# Reshaping a nanobody interface against a SnoaL-like protein

The target is a SnoaL-like domain-containing protein from Nocardioidaceae, and the sequence used here may cover just one domain.

Target sequence: MQRTGVTADLEGFDQVYRHHVDRVVDGDLPAVLSDMADGSVPQVFVGVETPRGAVDGFDIRSVSLDGDRAVGECVYTTAGASIGLRSGWSHDGSTWKADRLENFQP

Starting nanobody (VHH): QVQLVESGGGLVQPGGSLRLSCAASGFTFSDAVMNWYRQVPGQGLEWVTSINTGGSTTYADSVKGRFTVSRDNPKSTVSLQMNSLKPEDTGVYYCMAYEEDYPFDMHWGQGTQVTVSS

Modelled complex:
Amino acid sequence: MQRTGVTADLEGFDQVYRHHVDRVVDGDLPAVLSDMADGSVPQVFVGVETPRGAVDGFDIRSVSLDGDRAVGECVYTTAGASIGLRSGWSHDGSTWKADRLENFQP
Amino acid sequence: QVQLVESGGGLVQPGGSLRLSCAASGFTFSDAVMNWYRQVPGQGLEWVTSINTGGSTTYADSVKGRFTVSRDNPKSTVSLQMNSLKPEDTGVYYCMAYEEDYPFDMHWGQGTQVTVSS
Repeated sequence: MQRTGVTADLEGFDQVYRHHVDRVVDGDLPAVLSDMADGSVPQVFVGVETPRGAVDGFDIRSVSLDGDRAVGECVYTTAGASIGLRSGWSHDGSTWKADRLENFQP
Repeated sequence: QVQLVESGGGLVQPGGSLRLSCAASGFTFSDAVMNWYRQVPGQGLEWVTSINTGGSTTYADSVKGRFTVSRDNPKSTVSLQMNSLKPEDTGVYYCMAYEEDYPFDMHWGQGTQVTVSS
């Protein structure tokens, strides 16, 4: 029986990204930062607006995968605001890590 | 505007001590959760310790019993006393602040280098 690297190793990006989004919604900052690639913080956040206040909604707009690269797009809703965040991810052979972050208009 | 400035890093022998300090300005310090993170060579960013607005502290397992975080709200400073230092503690130490109601509105310092080497 052939092993698929994504599903058999718990490495499916769809699941990784949804889990990342859940951590943002929960306000679990240490867990969110643990998803970031080695050496990317704090520089990856420069010029990027992040959710302000408690997140009370989210809408995953896009998840795309191309080999060892992936992109996730999510709109987070806080009281009085919506923030679109697009993150770029790479697979290092063991796990997915985010190494790019930018805003988009929802 | 918001500034966090770390100081106190340096070169120290294994078993030695250092005290890091972080001077904060541009926000209401008493409303902020204060944090120390470190970037260890060849590894990702690692949470070290936090001290909340009420003064309660938490620590990563790797530093418990050796590191002590404290805050001085009148002086708008947070300090990290690091004892029994090991080579694996080597890294760039960052002070980070967020207001409790806005956890992703993070403010980061520029970092201070700690090198533990014989």

The site centers on a hydrophobic helical surface formed by target Val24, Leu29, Pro30, Val32, Leu33 and Phe45. Asp38, Val41 and Pro42 form one border, while Gly27 and the loop from Thr50 to Gly53 form another.

The starting binder covers this surface with CDR3 residues Phe104 and Met106, supported by framework Tyr37, Leu45 and Trp108. Numbering runs sequentially along each chain and follows no antibody scheme. All structures and binding changes here are computed, not measured. Each candidate is built on the working design, the best so far, and compared with it.

## p.Tyr102Glu

The CDR3 substitution p.Tyr102Glu is predicted to stabilize the complex. Tyrosine lies against target Arg52 and Gly53; glutamate stays against Arg52 and hydrogen-bonds to the Gly53 backbone. An acid plausibly suits this basic edge, although binder Asp105 loses its salt bridge to Arg52. Glu102 enters the working design.

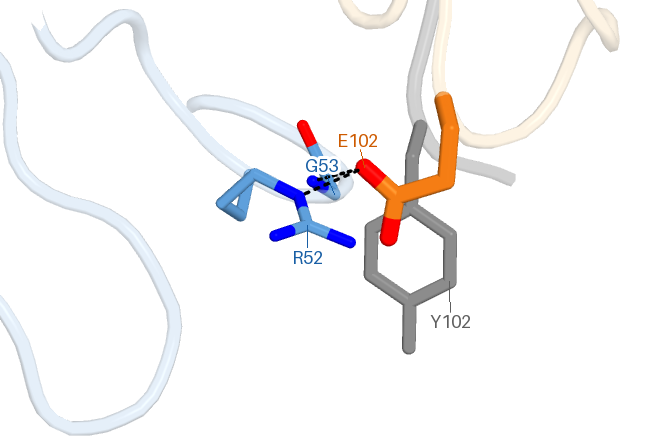
Close-up of p.Tyr102Glu, with the old side chain gray, the new one orange, and target Arg52 and Gly53 blue. Each close-up shows one of several predicted models, with close polar atoms joined by dashes; the text goes by what most predictions agree on, which may be fewer bonds.

## p.Asp105Val

With p.Asp105Val, the candidate scores about level with the working design. Aspartate has no persistent partner at this stage, and valine rests against target Arg52 without evident benefit. Asp105 stays.

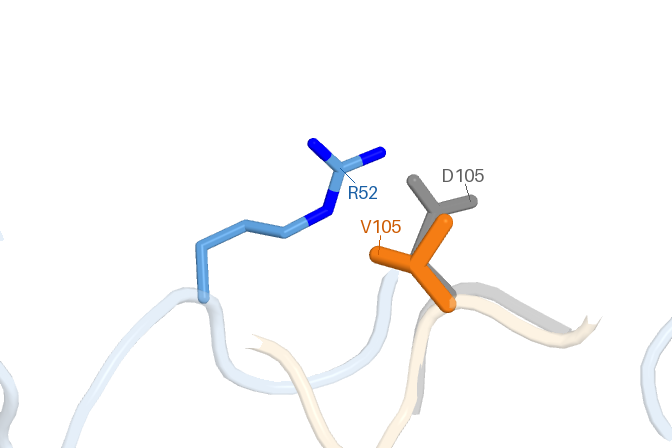
p.Asp105Val beside target Arg52.

## p.Met106Glu

The substitution p.Met106Glu is computed to be strongly unfavorable. Methionine nestles among target Leu29, Leu33 and Phe45, whereas the glutamate variant cannot be placed reliably. The likely cause is the cost of burying a charge among hydrophobic side chains, and Met106 is retained.

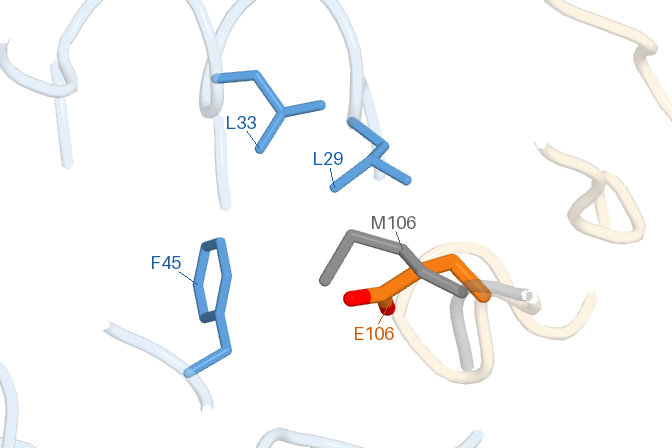
p.Met106Glu with target Leu29, Leu33 and Phe45.

## p.Pro103Val and p.Met106Leu

Combining p.Pro103Val with p.Met106Leu scores far below the working design. Proline contacts target Gly27 and methionine the hydrophobic center, but the variant has no dependable binding geometry. Branched leucine may fit less well than flexible methionine, though either substitution could be responsible. Neither is kept.

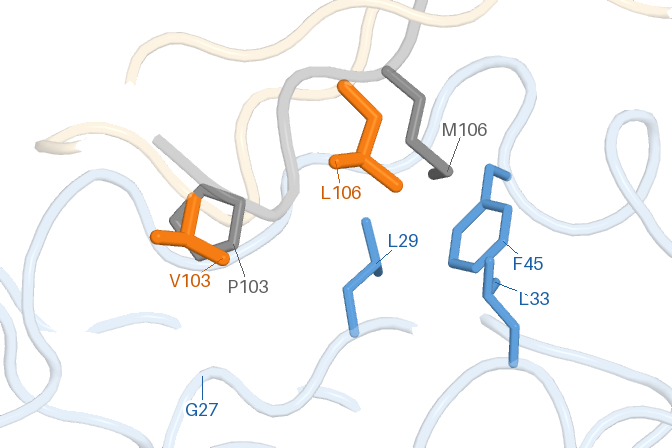
p.Pro103Val and p.Met106Leu with target Gly27, Leu29, Leu33 and Phe45.

## p.Glu102Gly and p.Phe104Tyr

For p.Glu102Gly with p.Phe104Tyr, the predicted effect is strongly negative. Phe104 normally occupies a largely nonpolar niche that includes target Val24, Leu29, Val32 and Pro51; the variant's placement is uncertain. A hydroxyl may be hard to accommodate there, while glycine removes the side chain next to target Arg52 and could loosen CDR3. Both are dropped.

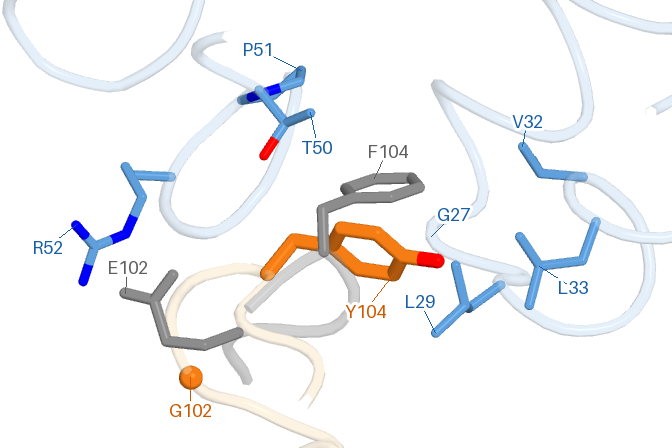
The p.Glu102Gly and p.Phe104Tyr variant laid onto the earlier pose, with target residues including Leu29, Val32, Pro51 and Arg52.

## p.Tyr98Arg

The candidate carrying p.Tyr98Arg scores above the working design. Tyrosine leans on target Leu29 and Pro30, while arginine only grazes Leu29. New contacts appear in the framework: binder Leu45 meets target Leu33, Trp47 meets Pro30, and the Gly42 backbone hydrogen-bonds to Asp38. Removing the ring may let the framework settle closer. Arg98 is carried forward.

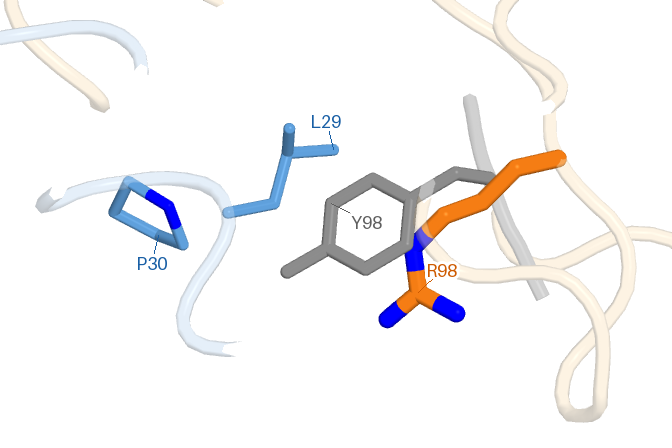
p.Tyr98Arg near target Leu29 and Pro30.

## p.Pro103Gln

Introducing p.Pro103Gln is predicted to destabilize the complex. Proline now only brushes target Gly27, Leu29 and Gly53. Glutamine makes fuller contact with Gly27 and Leu29 and hydrogen-bonds to the Gly27 backbone, so contacts alone do not explain the loss. Desolvating the amide may cost more than the bond returns. Pro103 stays.

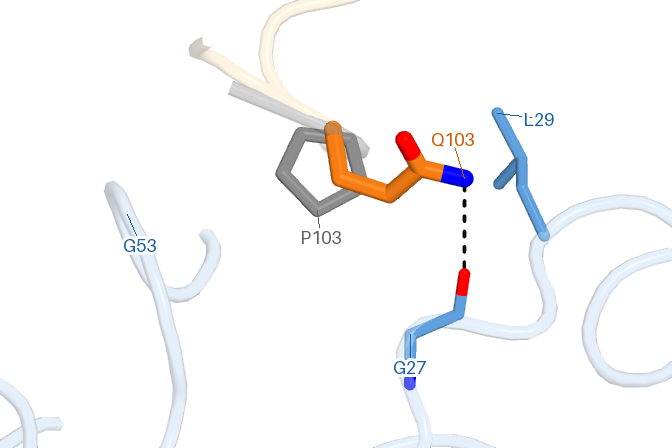
p.Pro103Gln with target Gly27, Leu29 and Gly53.

## p.Pro103Phe and p.Asp105Leu

Together, p.Pro103Phe and p.Asp105Leu are computed to be highly unfavorable. The original residues make only glancing contacts, proline around target Gly27 and aspartate at Thr50 and Arg52. No reliable arrangement emerges for the bulkier pair, perhaps because it crowds the loop around binder Phe104. The pair is set aside.

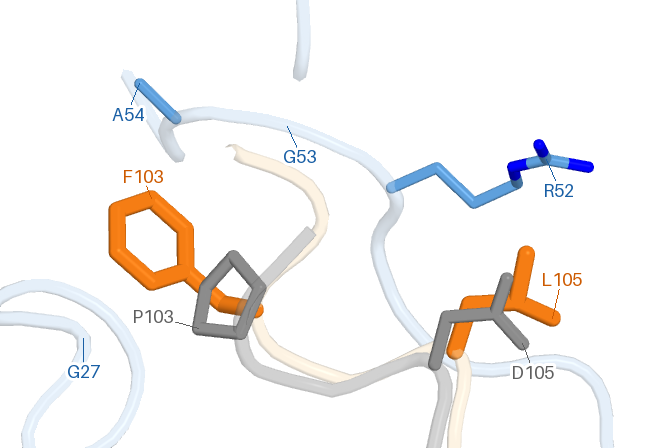
p.Pro103Phe and p.Asp105Leu with target Gly27, Arg52, Gly53 and Ala54.

## p.Pro103Ile

The predicted effect of p.Pro103Ile is roughly neutral. Isoleucine turns proline's light touch on target Gly27 and Leu29 into firmer packing. This aliphatic side chain seems tolerated, but the working design is unchanged.

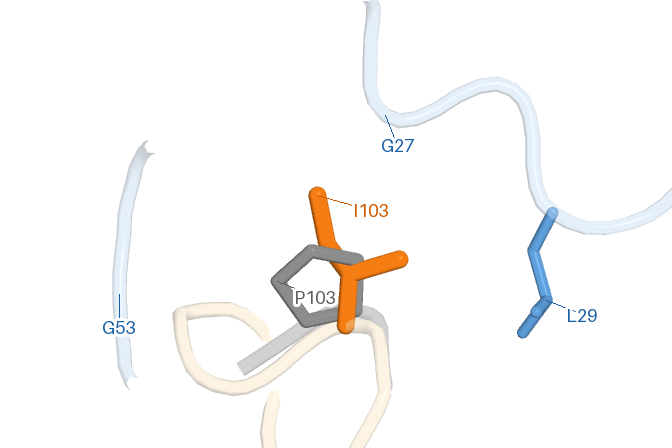
p.Pro103Ile with target Gly27, Leu29 and Gly53.

## p.Arg98Lys and p.Pro103Phe

Pairing p.Arg98Lys with p.Pro103Phe is predicted to destabilize the complex severely. Arginine and proline both skim target Leu29, and the variant yields no trustworthy interface to compare. Lysine preserves the charge, and both candidates containing Phe103 fare badly, so suspicion falls on the ring, although it is never tested alone. Neither substitution is adopted.

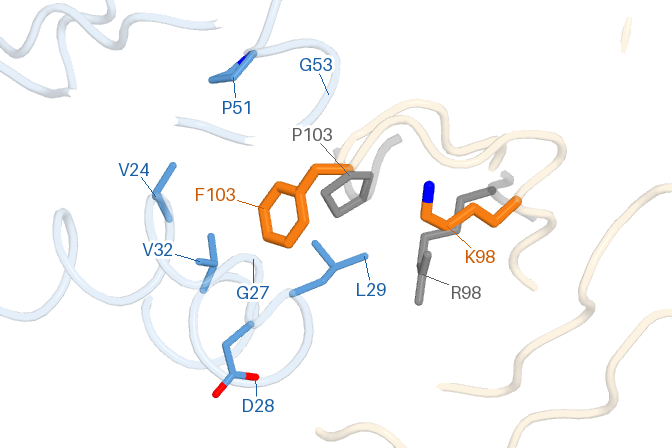
p.Arg98Lys and p.Pro103Phe with target residues including Val24, Gly27, Leu29 and Pro51.

## p.Pro103Ile and p.Asp105Val

The combination of p.Pro103Ile and p.Asp105Val is computed to be favorable. Marginal contacts give way to packing of Ile103 against target Gly27 and Val105 against Arg52, although binder Glu102 loses its hydrogen bond to Gly53.

Each substitution is neutral alone, with valine tested on an earlier background, so the benefit appears to depend on context. Beta-branched residues restrict the backbone, and one on each side of Phe104 may help present that ring. Both join the working design.

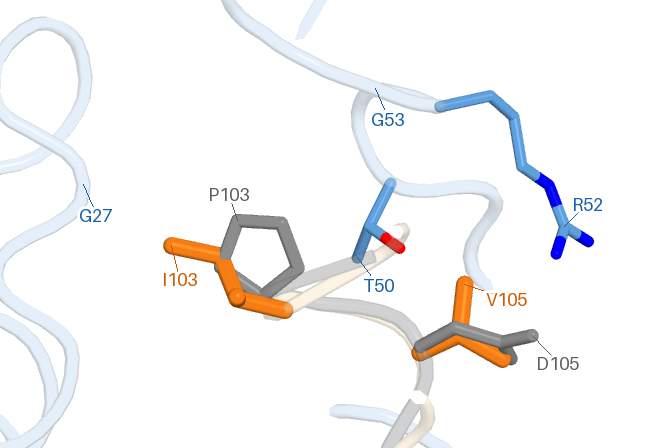
p.Pro103Ile and p.Asp105Val with target Gly27, Thr50, Arg52 and Gly53.

## p.Arg98His

For p.Arg98His, the predicted effect is positive. Histidine, like arginine, scarcely reaches target Leu29, and binder Glu102 loses its packing against Arg52. The contacts offer no clear explanation for the gain. His98 is carried forward.

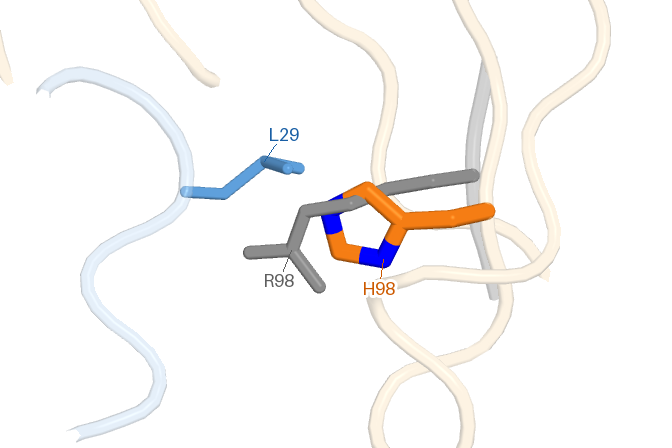
p.Arg98His near target Leu29.

## p.Val105Trp

With p.Val105Trp, the candidate scores far below the working design. Valine sits against target Arg52, whereas tryptophan finds no lasting contact. Binder Glu102 regains its packing on that arginine, evidently without compensating. The indole may be too large to take valine's place, and Val105 stays.

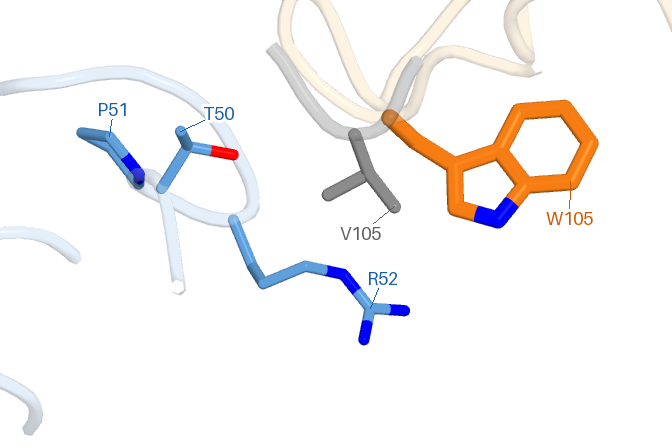
p.Val105Trp beside target Thr50, Pro51 and Arg52.

## p.Val105Glu

The substitution p.Val105Glu is computed to be unfavorable. Glutamate keeps valine's contact with target Arg52 and adds a salt bridge, while binder Glu102 recovers its hydrogen bond to Gly53. These apparent gains do not account for the result. Since Glu102 already pairs with Arg52 in the working design, another acid may add more repulsion and desolvation cost than attraction. Valine is retained.

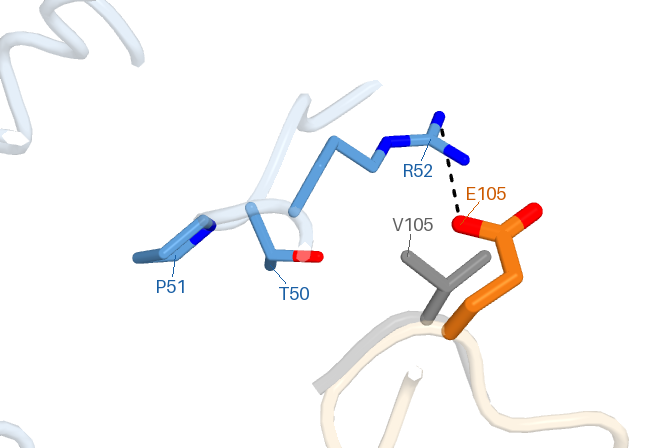
p.Val105Glu beside target Thr50, Pro51 and Arg52.

## p.Phe104Trp

Introducing p.Phe104Trp leaves predicted stability essentially unchanged. Tryptophan preserves phenylalanine's contacts with target Val24, Leu29 and Pro51 and its backbone hydrogen bond to Thr50, and also reaches Gly27 and Val32. The niche apparently accepts a larger ring without rewarding it, so Phe104 remains.

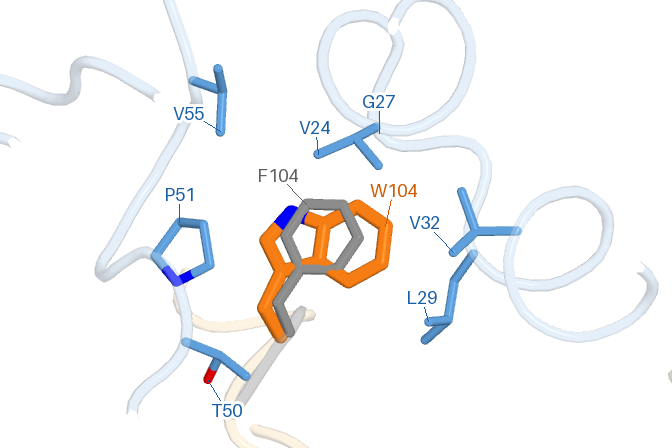
p.Phe104Trp among target residues including Val24, Leu29, Val32 and Pro51.

## p.Ile103Gly and p.Phe104Tyr

The predicted effect of p.Ile103Gly with p.Phe104Tyr is strongly negative. Glycine gives up isoleucine's packing on target Gly27 and Leu29, only brushing Pro51 and Gly53. Tyrosine stays in the niche and adds hydrogen bonds to the target backbone at Arg23, Val24 and Pro51.

A looser loop or a buried hydroxyl could outweigh those bonds. Both candidates containing Tyr104 also introduce a glycine, so the causes cannot be separated. The pair is discarded.

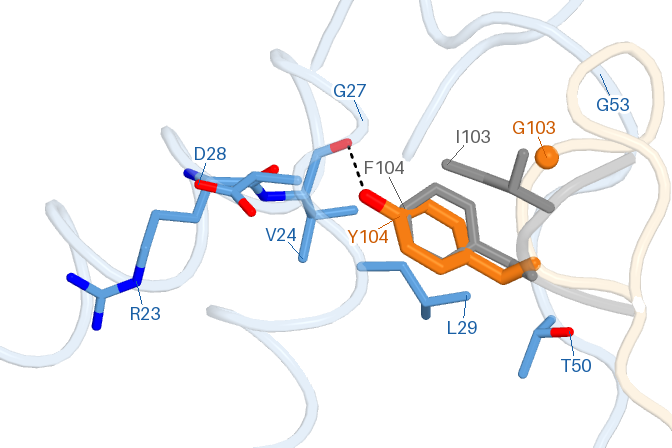
p.Ile103Gly and p.Phe104Tyr with target residues including Arg23, Val24, Gly27 and Leu29.

## p.Phe104Ser

The substitution p.Phe104Ser is predicted to destabilize the complex greatly. Serine keeps a backbone hydrogen bond with target Thr50 but leaves Val24, Leu29 and Pro51 for Arg52. The binder shifts: its Tyr37 loses target Pro30, its Gln39 loses a hydrogen bond to Gly39, and its Glu102 loses the Arg52 salt bridge. New contacts form, including binder Ile103 with target Thr78, but the rearrangement suggests that the ring anchors the whole interface. Phe104 is kept.

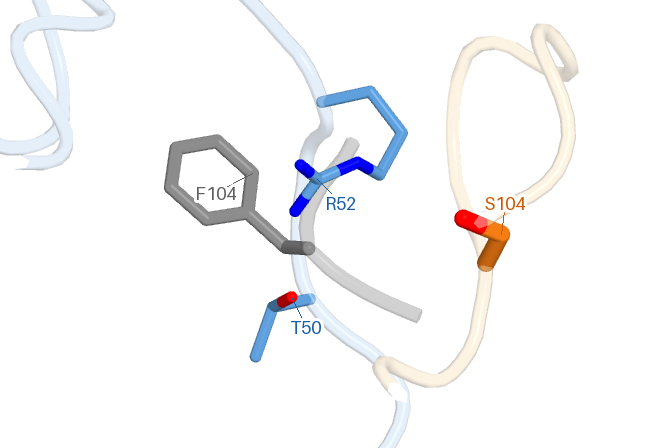
p.Phe104Ser with target Thr50 and Arg52, the old binder laid onto the new pose.

## The final design

The best design carries p.Tyr98His, p.Tyr102Glu, p.Pro103Ile and p.Asp105Val. It scores far above the starting nanobody, and its interface is predicted with confidence.

Final sequence: QVQLVESGGGLVQPGGSLRLSCAASGFTFSDAVMNWYRQVPGQGLEWVTSINTGGSTTYADSVKGRFTVSRDNPKSTVSLQMNSLKPEDTGVYYCMAHEEDEIFVMHWGQGTQVTVSS

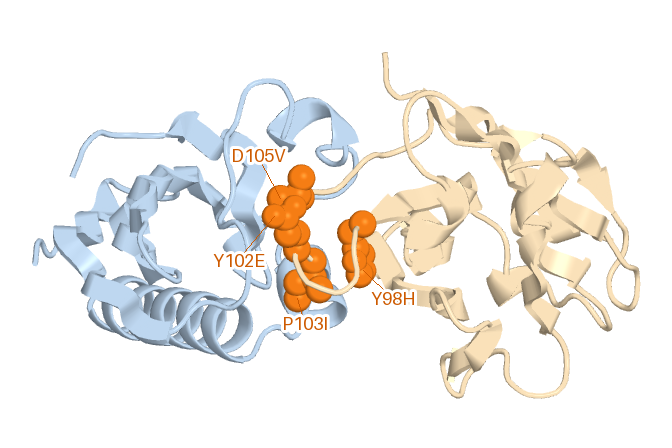
The final complex, with the target pale blue, the binder pale orange, and side chains that differ from the start as orange spheres.

## What this target wants from a binder

The predictions favor a hydrophobic core built on binder positions 104 and 106. Phenylalanine at 104, or tryptophan about equally, covers target Val24, Leu29 and Pro51, while methionine at 106 meets Leu29, Leu33 and Phe45. Framework Tyr37, Leu45, Trp47 and Trp108 extend the packing, and Gln39 and the Gly44 backbone hydrogen-bond to target Asp38, though none of these framework positions is varied.

Around that core, the predictions favor glutamate at binder position 102 to pair with target Arg52, isoleucine and valine together at 103 and 105, and histidine over arginine or tyrosine at 98. They disfavor an acid at 106, a small polar residue at 104, glutamine at 103, and tryptophan or glutamate at 105. Glycine at 102 or 103, Phe103, Tyr104 and Leu106 also warrant caution, although that evidence comes only from paired substitutions. On this surface, an extra hydrogen bond or salt bridge is no guarantee of better predicted binding.